An arginine on a helix of the target lay between two of the starting nanobody's CDR3 side chains, a glutamate that paired with its charge and a leucine that rested against it. The target was an OmpA-like domain-containing protein from Candidatus Thiomargarita nelsonii. Every structure and binding effect described here was computed, and none was measured.

Target sequence: MALTLQPGTERQLEALVAVLINLPNLTVEIHGHTDIQPFAGFSLVESKKRNKILSDKRAATVADALNSRGIDKTRLKIYGHGQEQPLIPVNSPDAWAKNRRVEIKVK

Starting nanobody (VHH): QVQLVESGGGLVQPGGRLRLSCAASGFTSINFVVQWYRQSPGTERELVAAITIGEGRADYGDSVKGRFTISRDNAKTTVYLEMNSLKPEDTATYYCSAEYLLEDYWGRGTQVTVSS

Structure prediction before any mutation:
Amino acid sequence: MALTLQPGTERQLEALVAVLINLPNLTVEIHGHTDIQPFAGFSLVESKKRNKILSDKRAATVADALNSRGIDKTRLKIYGHGQEQPLIPVNSPDAWAKNRRVEIKVK
Amino acid sequence: QVQLVESGGGLVQPGGRLRLSCAASGFTSINFVVQWYRQSPGTERELVAAITIGEGRADYGDSVKGRFTISRDNAKTTVYLEMNSLKPEDTATYYCSAEYLLEDYWGRGTQVTVSS
């Protein structure tokens, strides 16, 4: 089962916690992603490194939110993908907004 | 509730120095990045520097490398931007920003003016 989190995630997280409490054998993969929007004064290489860190942190904040709501950390796996796995591989503001995301995979 | 509040802006002569502060509250995790942006009238917002709150790993835009230093306090609740060798082109409103649980948070900004 897969779920994409969007801004205003608290209701989505509460719903996910309810599922995970009722099904204690499930594990959760948390996949962080960024866009490819350029930053002036940062090279492409620097931007990729920055986005890798950002995607790791994006996923980690979700894991912390689940853990604080009672989900044991051993059930949570974090993956940061930087800008390397776009949902919509186009250079536009709309595509960038959709690529900035967290995907939840429940196993 | 998550909040970011900047302070420390002001008027300074070229070659001068200032230290900006960003007080961060309402975060329940250290797994986030605080970023300093700046914007002058008629320009796009520029990323100046960033720091990972947990690790203290810093990154800088080319225009400020060697002159600006980003850091945080031991409690990890305040982020600093130490600005040295200030130039007129550093004149801007400076904003701190962070993303937390997929929401972007911004301070209201603090003005830095470098003028002779």
């Amino acid at each position: 089962m897969a779920l994409t989190l969007q801004p205003g995630t608290e209701r989505q997280l509460e719903a996910l916690v309810a599922v995970l409490i009722n099904l204690p054998n499930l594990t959760v993969e948390i996949h962080g992603h960024t866009d490819i929007q350029p930053f002036a004064g940062f090279s492409l290489v620097e931007s990729k490194k920055r986005n890798k860190i950002l995607s790791d942190k994006r996923a980690a904040t979700v894991a912390d939110a689940l853990n604080s709501r009672g989900i044991d950390k051993t059930r949570l796996k974090i993956y940061g993908h930087g800008q390397e796995q776009p949902l919509i591989p186009v250079n536009s503001p709309d595509a960038w907004a959709k690529n900035r995301r967290v995907e939840i995979k429940v196993k | 509730q998550v909040q970011l509040v900047e302070s420390g802006g002001g008027l300074v002569q070229p070659g001068g120095r200032l230290r900006l502060s960003c007080a961060a509250s309402g975060f329940t995790s250290i797994n986030f990045v605080v970023q300093w942006y700046r914007q002058s009238p008629g320009t796009e917002r520029e990323l100046v520097a960033a720091i990972t709150i947990g690790e203290g790993r810093a990154d800088y835009g080319d225009s400020v490398k060697g002159r600006f230093t980003i850091s945080r306090d031991n409690a990890k609740t305040t982020v600093y931007l130490e600005m040295n060798s200030l130039k007129p082109e550093d004149t801007a409103t400076y904003y701190c920003s962070a993303e937390y649980l997929l929401e972007d948070y911004w301070g209201r900004g603090t003005q830095v003016t470098v003028s002779s």

Numbering runs sequentially along each chain, without an antibody scheme. That arginine was the target's Arg58, and its partners were the binder's Glu99 and Leu102. CDR1 met the target's Ala60 and Asp64, CDR2 met Ile53 and Lys57, and the framework reached the loop bearing Phe39 and Phe42. Each mutant was built on the template, meaning the best design up to that point, and compared with it.

Once V33Y and A50P were made, the predicted interaction was weakened. In CDR1, Val33 had only grazed the target's Lys57, whereas the tyrosine packed on Leu54. In CDR2, proline gave up Ala50's light touch on the target's Arg50. The binder also lost Leu47's contact with Phe42 and the hold of Thr52 and Glu55 on Lys57. Either substitution might have disturbed these neighbours, and neither was kept.

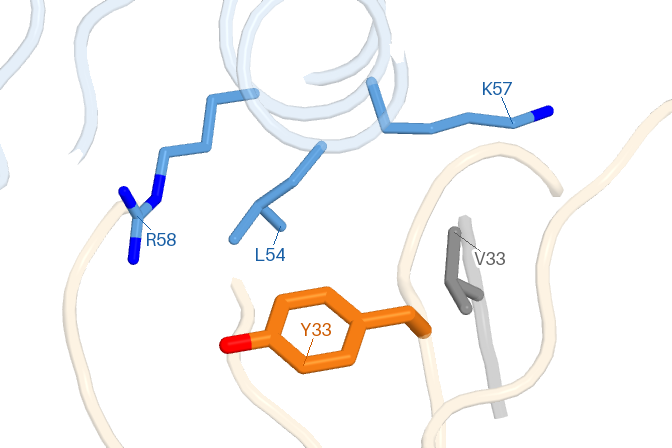
V33Y near the target's Leu54, Lys57 and Arg58, with the old side chain in gray, the new one in orange and target residues in blue. In every panel, a dashed line is a polar contact in that particular model; the text goes by what most predictions agree on, which may be fewer bonds.

Predicted affinity for the F32E and E55D mutant went down. The binder's position 32 traded one marginal contact for another, from the target's Lys57 to Thr61. Glu55 had formed a salt bridge with Lys57, but aspartate, with the same charge and one methylene fewer, found no steady partner. Insufficient reach was a plausible cause, and the template stood.

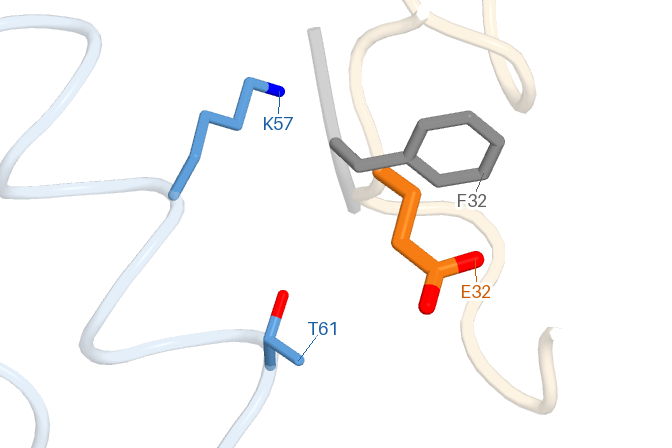
F32E beside the target's Lys57 and Thr61.

The mutant carrying E99Y and L102G was predicted to associate far less readily than the template, and could not be placed reliably on the target. Tyrosine removed the charge that had paired with the target's Arg58. Glycine removed a side chain that had nestled among Leu5, Gln6, Thr9, Arg58, Arg101 and Val102. Either loss could have been severe, and the pair was discarded.

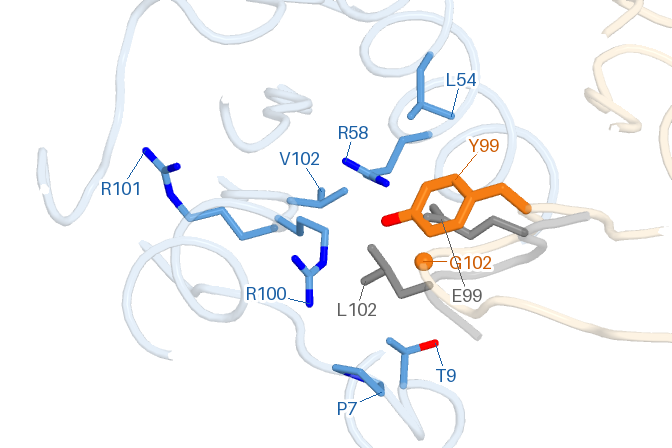
E99Y and L102G laid onto the template's pose, near target residues including Thr9, Arg58 and Val102.

With F32Y and E55D in place, the modelled interaction was undermined. The binder's Tyr32 made no lasting contact where phenylalanine had brushed the target's Lys57, and Asp55 again failed to bridge to that lysine. Two weaker mutants now shared the shortened acid, which cast suspicion on it. Neither substitution was retained.

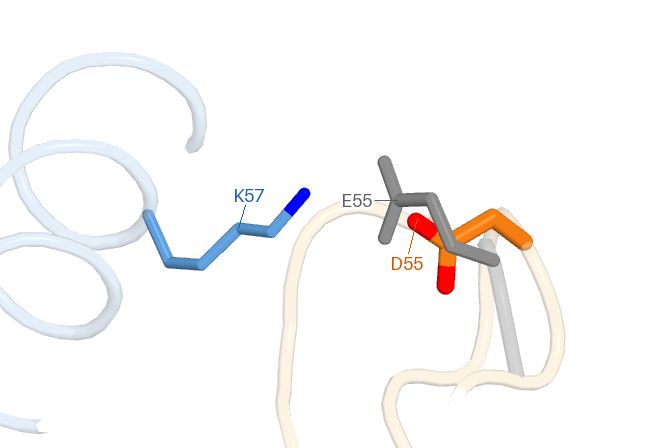
E55D beside the target's Lys57.

For E55Q with R57L, predicted affinity fell sharply. Glutamine kept glutamate's length without its charge and scarcely reached the target's Lys57. Leucine lost the packing that the binder's Arg57 had made on Ile53. A new backbone hydrogen bond from the binder's Asn31 to Thr61 did not make up the difference. The result fitted a need for charge at position 55, though it did not separate the two substitutions, and both were dropped.

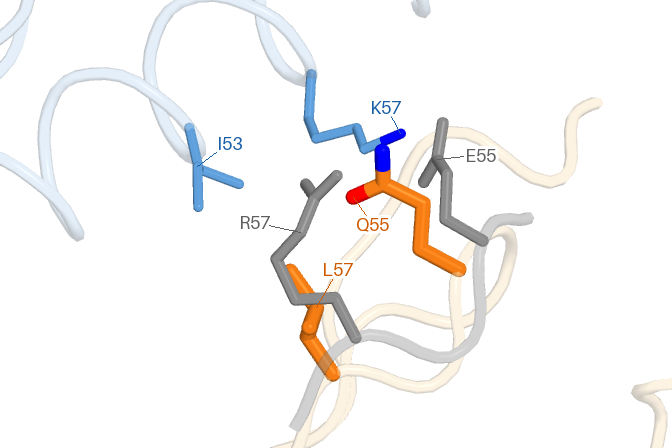
E55Q and R57L with the target's Ile53 and Lys57.

The Y100S and L102R mutant was expected to bind much less readily, and its position on the target was uncertain. Serine removed the ring that had lain on the target's Thr61. Arginine put a positive charge where leucine had packed against the target's Arg58 and Arg101. Lost packing and repulsion were both reasonable explanations, and the template was unchanged.

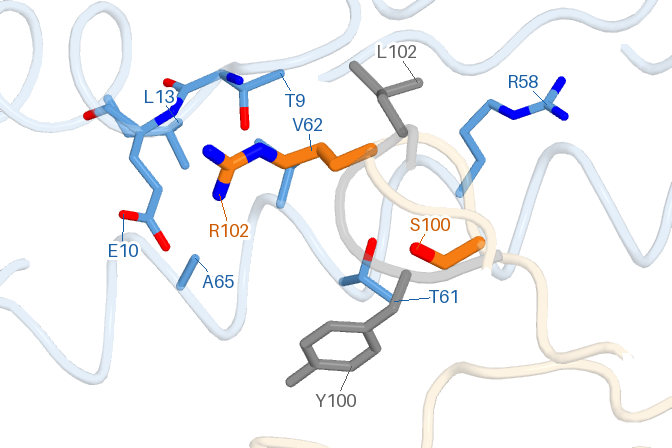
Y100S and L102R laid onto the template's pose, near target residues including Leu13, Arg58 and Thr61.

When F32Y was made alone, the predicted interaction stayed about as it was. Both rings merely skimmed the target's Lys57, so the added hydroxyl had little to affect. This pointed to E55D as the liability in the earlier pairing with F32Y. The template kept Phe32.

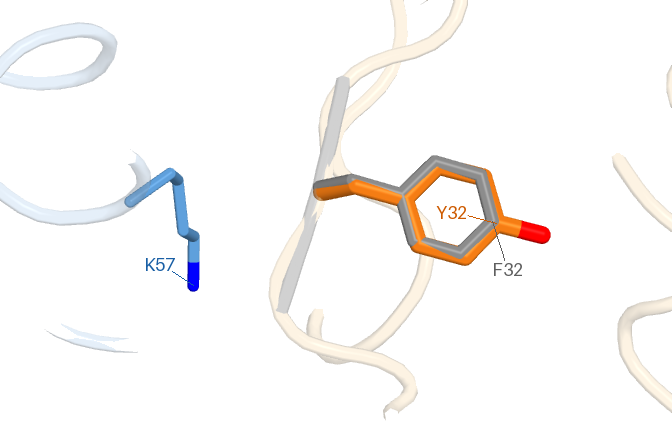
F32Y beside the target's Lys57.

Predicted affinity for the T28K mutant went up. Neither threonine nor lysine at this CDR1 position held a steady contact with the target, so the contacts did not explain the gain. Lys28 was carried forward in the new template.

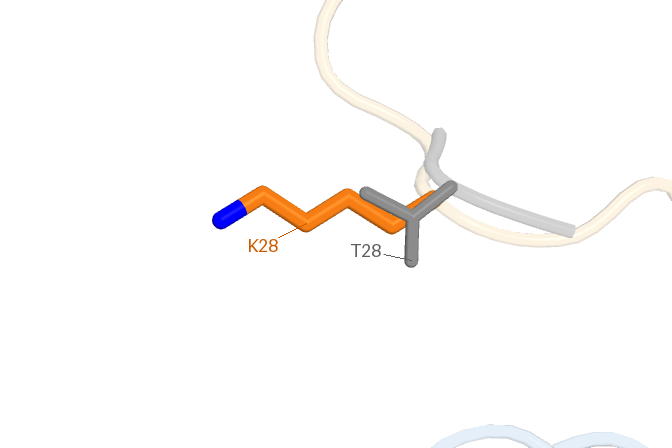
T28K, with no target residue close enough to be drawn.

The V33P mutant was predicted to associate far less readily. In this template the binder's Val33 packed on the target's Leu54 and Lys57, while proline kept only Lys57 and the pose shifted. The binder's Asn31, Phe32 and Ile53 gained packing on Asp64, Thr61 and Ala60 respectively, but Ser29 lost its packing on Asp64, Asn31 on Ala60 and Leu47 on Phe39. Proline restricts the backbone and lacks an amide hydrogen, which may have altered how CDR1 sat. Valine stayed.

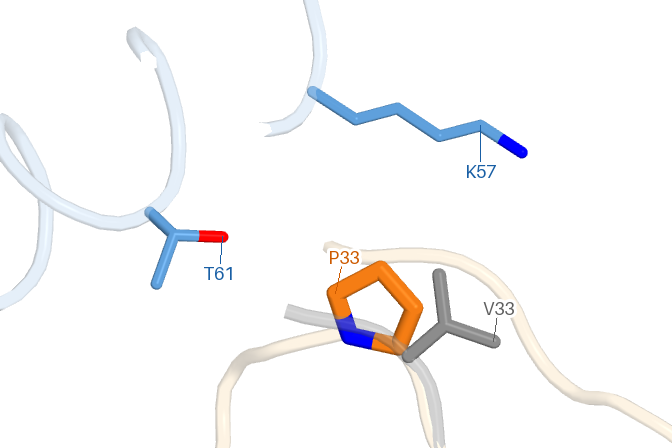
V33P near the target's Lys57 and Thr61, with the old binder laid onto the new pose.

Once T52I and R57I were introduced, the computed interaction was greatly weakened. The binder's Ile52 packed on the target's Ile53 as well as Lys57, which threonine had already touched. However, the binder's Ile57 lost arginine's contact with the target's Ile53, and framework Asp62 no longer packed on Gly41. Added hydrophobic bulk in CDR2 did not help in this combination, and both substitutions were set aside.

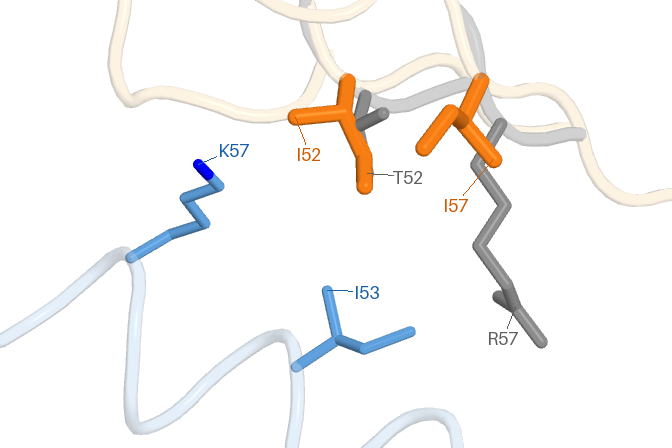
T52I and R57I with the target's Ile53 and Lys57.

Predicted affinity rose for the mutant combining F32L and E103R. The binder's Leu32 remained peripheral, brushing Thr61 instead of Lys57. Glu103 had packed on the target's Pro7 and Gly8 and hydrogen-bonded to the Gly8 backbone, whereas arginine hardly touched either. Instead, the binder's Leu101 formed a backbone-to-backbone hydrogen bond with Gly8, and Leu102 gained Pro7 while losing Thr9. Asp62's packing on Gly41 was also lost. CDR3 may have settled more favorably against the target's N-terminal loop, but neither substitution could be credited alone. Both entered the template.

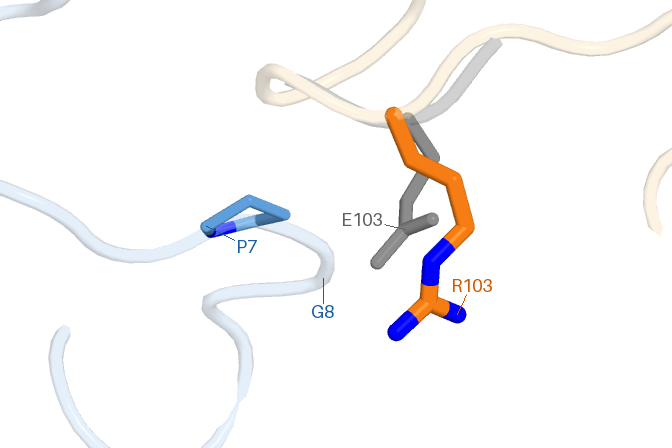
E103R beside the target's Pro7 and Gly8.

The E99R and L102M mutant was modelled as binding far less readily, with no dependable placement on the target. The binder's Glu99 had paired with the target's Arg58, so reversing its charge probably turned attraction into repulsion. Methionine stayed hydrophobic but exchanged leucine's branched shape for a flexible chain. Its own effect could not be distinguished, and neither substitution was kept.

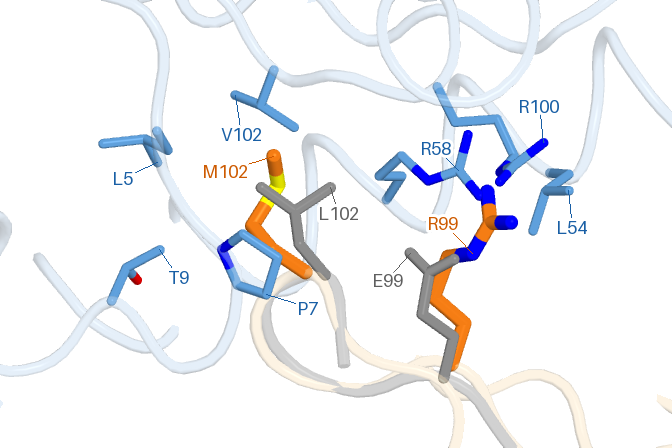
E99R and L102M laid onto the template's pose, near target residues including Leu5, Pro7 and Arg58.

With N31E and D59G made, the predicted interaction was badly undermined. The binder's Asn31 had hydrogen-bonded to the target's Lys57 and Asp64 and packed on Ala60, whereas glutamate brought a like charge close to Asp64. Glycine erased the salt bridge between the binder's Asp59 and the target's Arg50, and Leu47 slipped off Phe39. Both substitutions appeared to worsen the charge match, and both were dropped.

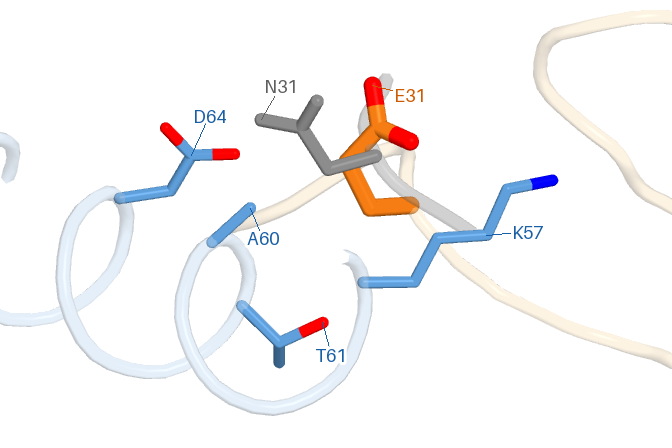
N31E among the target's Lys57, Ala60, Thr61 and Asp64.

Predicted affinity for S29G with L102R dropped steeply. Glycine removed the binder's Ser29 hydrogen bond to the target's Asp64. Arg102 retained much of leucine's packing and hydrogen-bonded to the backbone of the target's Arg100, but its charge sat close to Arg58. The binder's Lys28 gained packing on Ser68 and Ile30 a backbone hydrogen bond to Asp64, while the framework lost Leu47's contact with Phe42 and Asp62's hydrogen bond with Gly41. Repulsion may have contributed, as suspected for the earlier L102R mutant. The template stood.

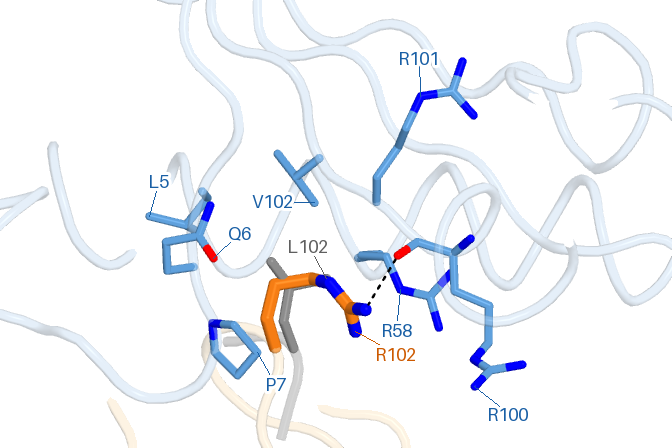
L102R among target residues including Leu5, Pro7, Arg58 and Arg100.

The S29N and L101Q mutant was predicted to associate much less readily, and no trustworthy pose emerged. Asparagine enlarged the small binder side chain that had bonded to the target's Asp64. Glutamine put a polar amide where Leu101 had packed on the target's Leu13 and Val62, a nonpolar patch likely to suit it poorly. The blame could not be divided, and neither substitution was retained.

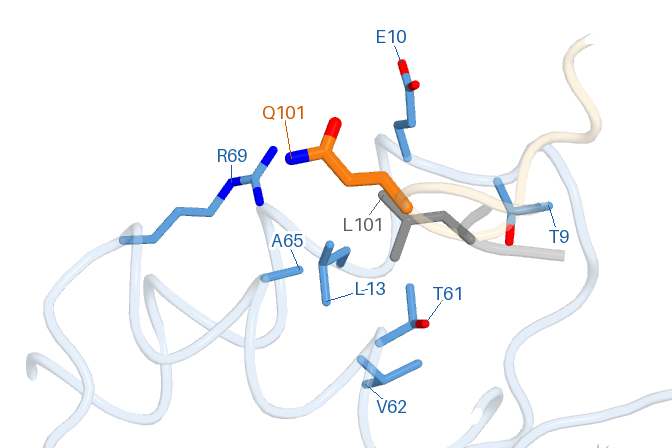
L101Q near target residues including Leu13, Val62 and Ala65.

Once A50G and R57Y were made, the predicted interaction was strengthened. The binder's Gly50 lightly touched the target's Arg50, where alanine had no steady contact in this template. Tyr57 kept the packing on the target's Ile53 and also packed on and hydrogen-bonded to Lys49. The binder's Val33 gained packing on Leu54, and Asp62 on Gly41. Glycine may have allowed a closer fit, and losing a positive charge near the target's lysines may have helped. Both substitutions were carried forward.

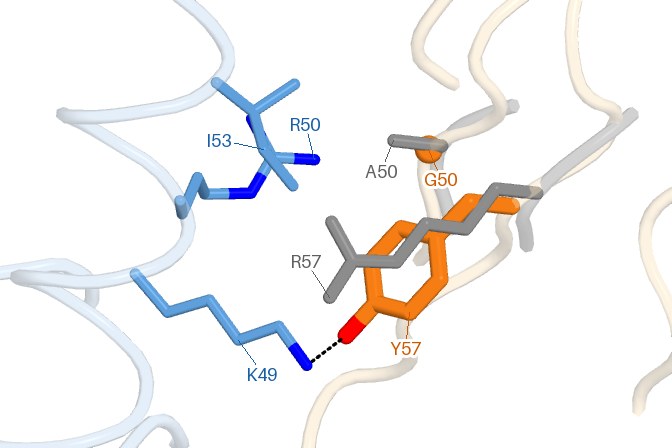
A50G and R57Y with the target's Lys49, Arg50 and Ile53.

Predicted affinity for the Y57L mutant stayed about the same. Leucine gave up the contacts with the target's Lys49 and only grazed Ile53, so tyrosine's extra contacts seemed dispensable. The preceding gain might therefore have come from Gly50, from removing the binder's arginine, or from both. Leucine's tolerance here also suggested that E55Q had been the larger problem in its pairing with R57L, although the templates differed. Tyr57 stayed.

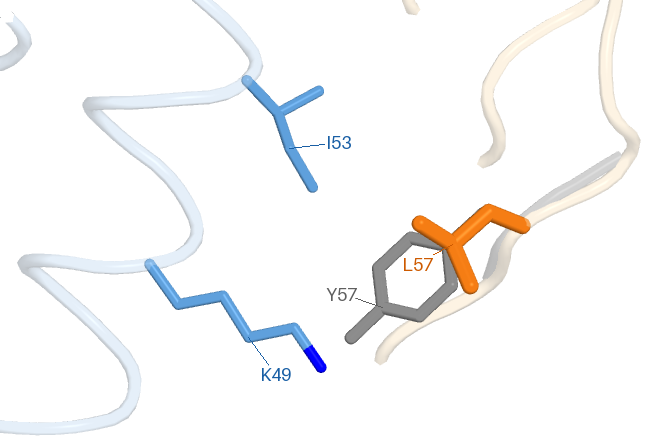
Y57L beside the target's Lys49 and Ile53.

The best design overall carried T28K, F32L, A50G, R57Y and E103R. It was predicted to bind far better than the starting nanobody, and its interface was modelled with confidence.

Final nanobody: QVQLVESGGGLVQPGGRLRLSCAASGFKSINLVVQWYRQSPGTERELVAGITIGEGYADYGDSVKGRFTISRDNAKTTVYLEMNSLKPEDTATYYCSAEYLLRDYWGRGTQVTVSS

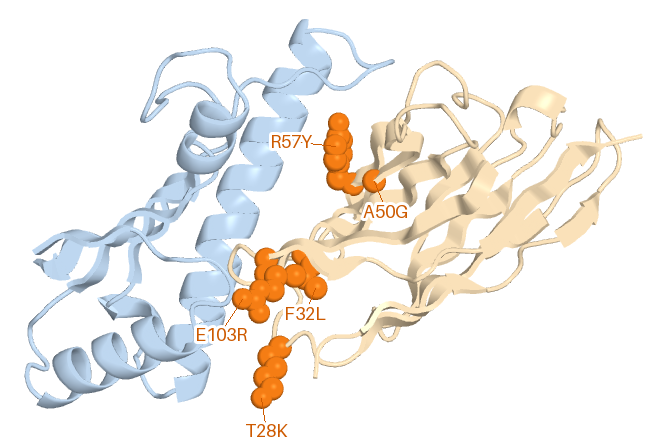
The final complex, with the target in pale blue, the binder in pale orange and side chains that differ from the start as orange spheres.

The predictions favored a CDR3 with an acid at position 99 facing the target's Arg58, Tyr100 lying on Thr61, and two leucines. The binder's Leu101 covered Leu13, Val62 and Ala65 and bonded through its backbone to Gly8, while Leu102 sat among the target's Leu5, Gln6, Pro7, Arg58, Arg101 and Val102. Every mutant that altered this stretch was predicted to bind far worse, though each carried two substitutions, leaving individual contributions uncertain.

Along the target's helix, the predictions favored small, neutral polar side chains at binder positions 29 and 31 for Asp64, a compact valine at 33 for Leu54 and Lys57, and a full-length glutamate at 55 for Lys57. The binder's Gln35 and Asp59 held the target's Arg50, while framework Leu47 covered Phe39 and Phe42, Asp62 met Gly41, and Lys65 paired with Glu46. Gains came at the margins, with Lys28, Leu32 together with Arg103, and Gly50 together with Tyr57, where leucine served about as well. The models argued against positive charge facing the target's Arg58, an acid beside Asp64, a shortened or neutral partner for Lys57, proline at binder position 33, and small or polar replacements for the CDR3 leucines.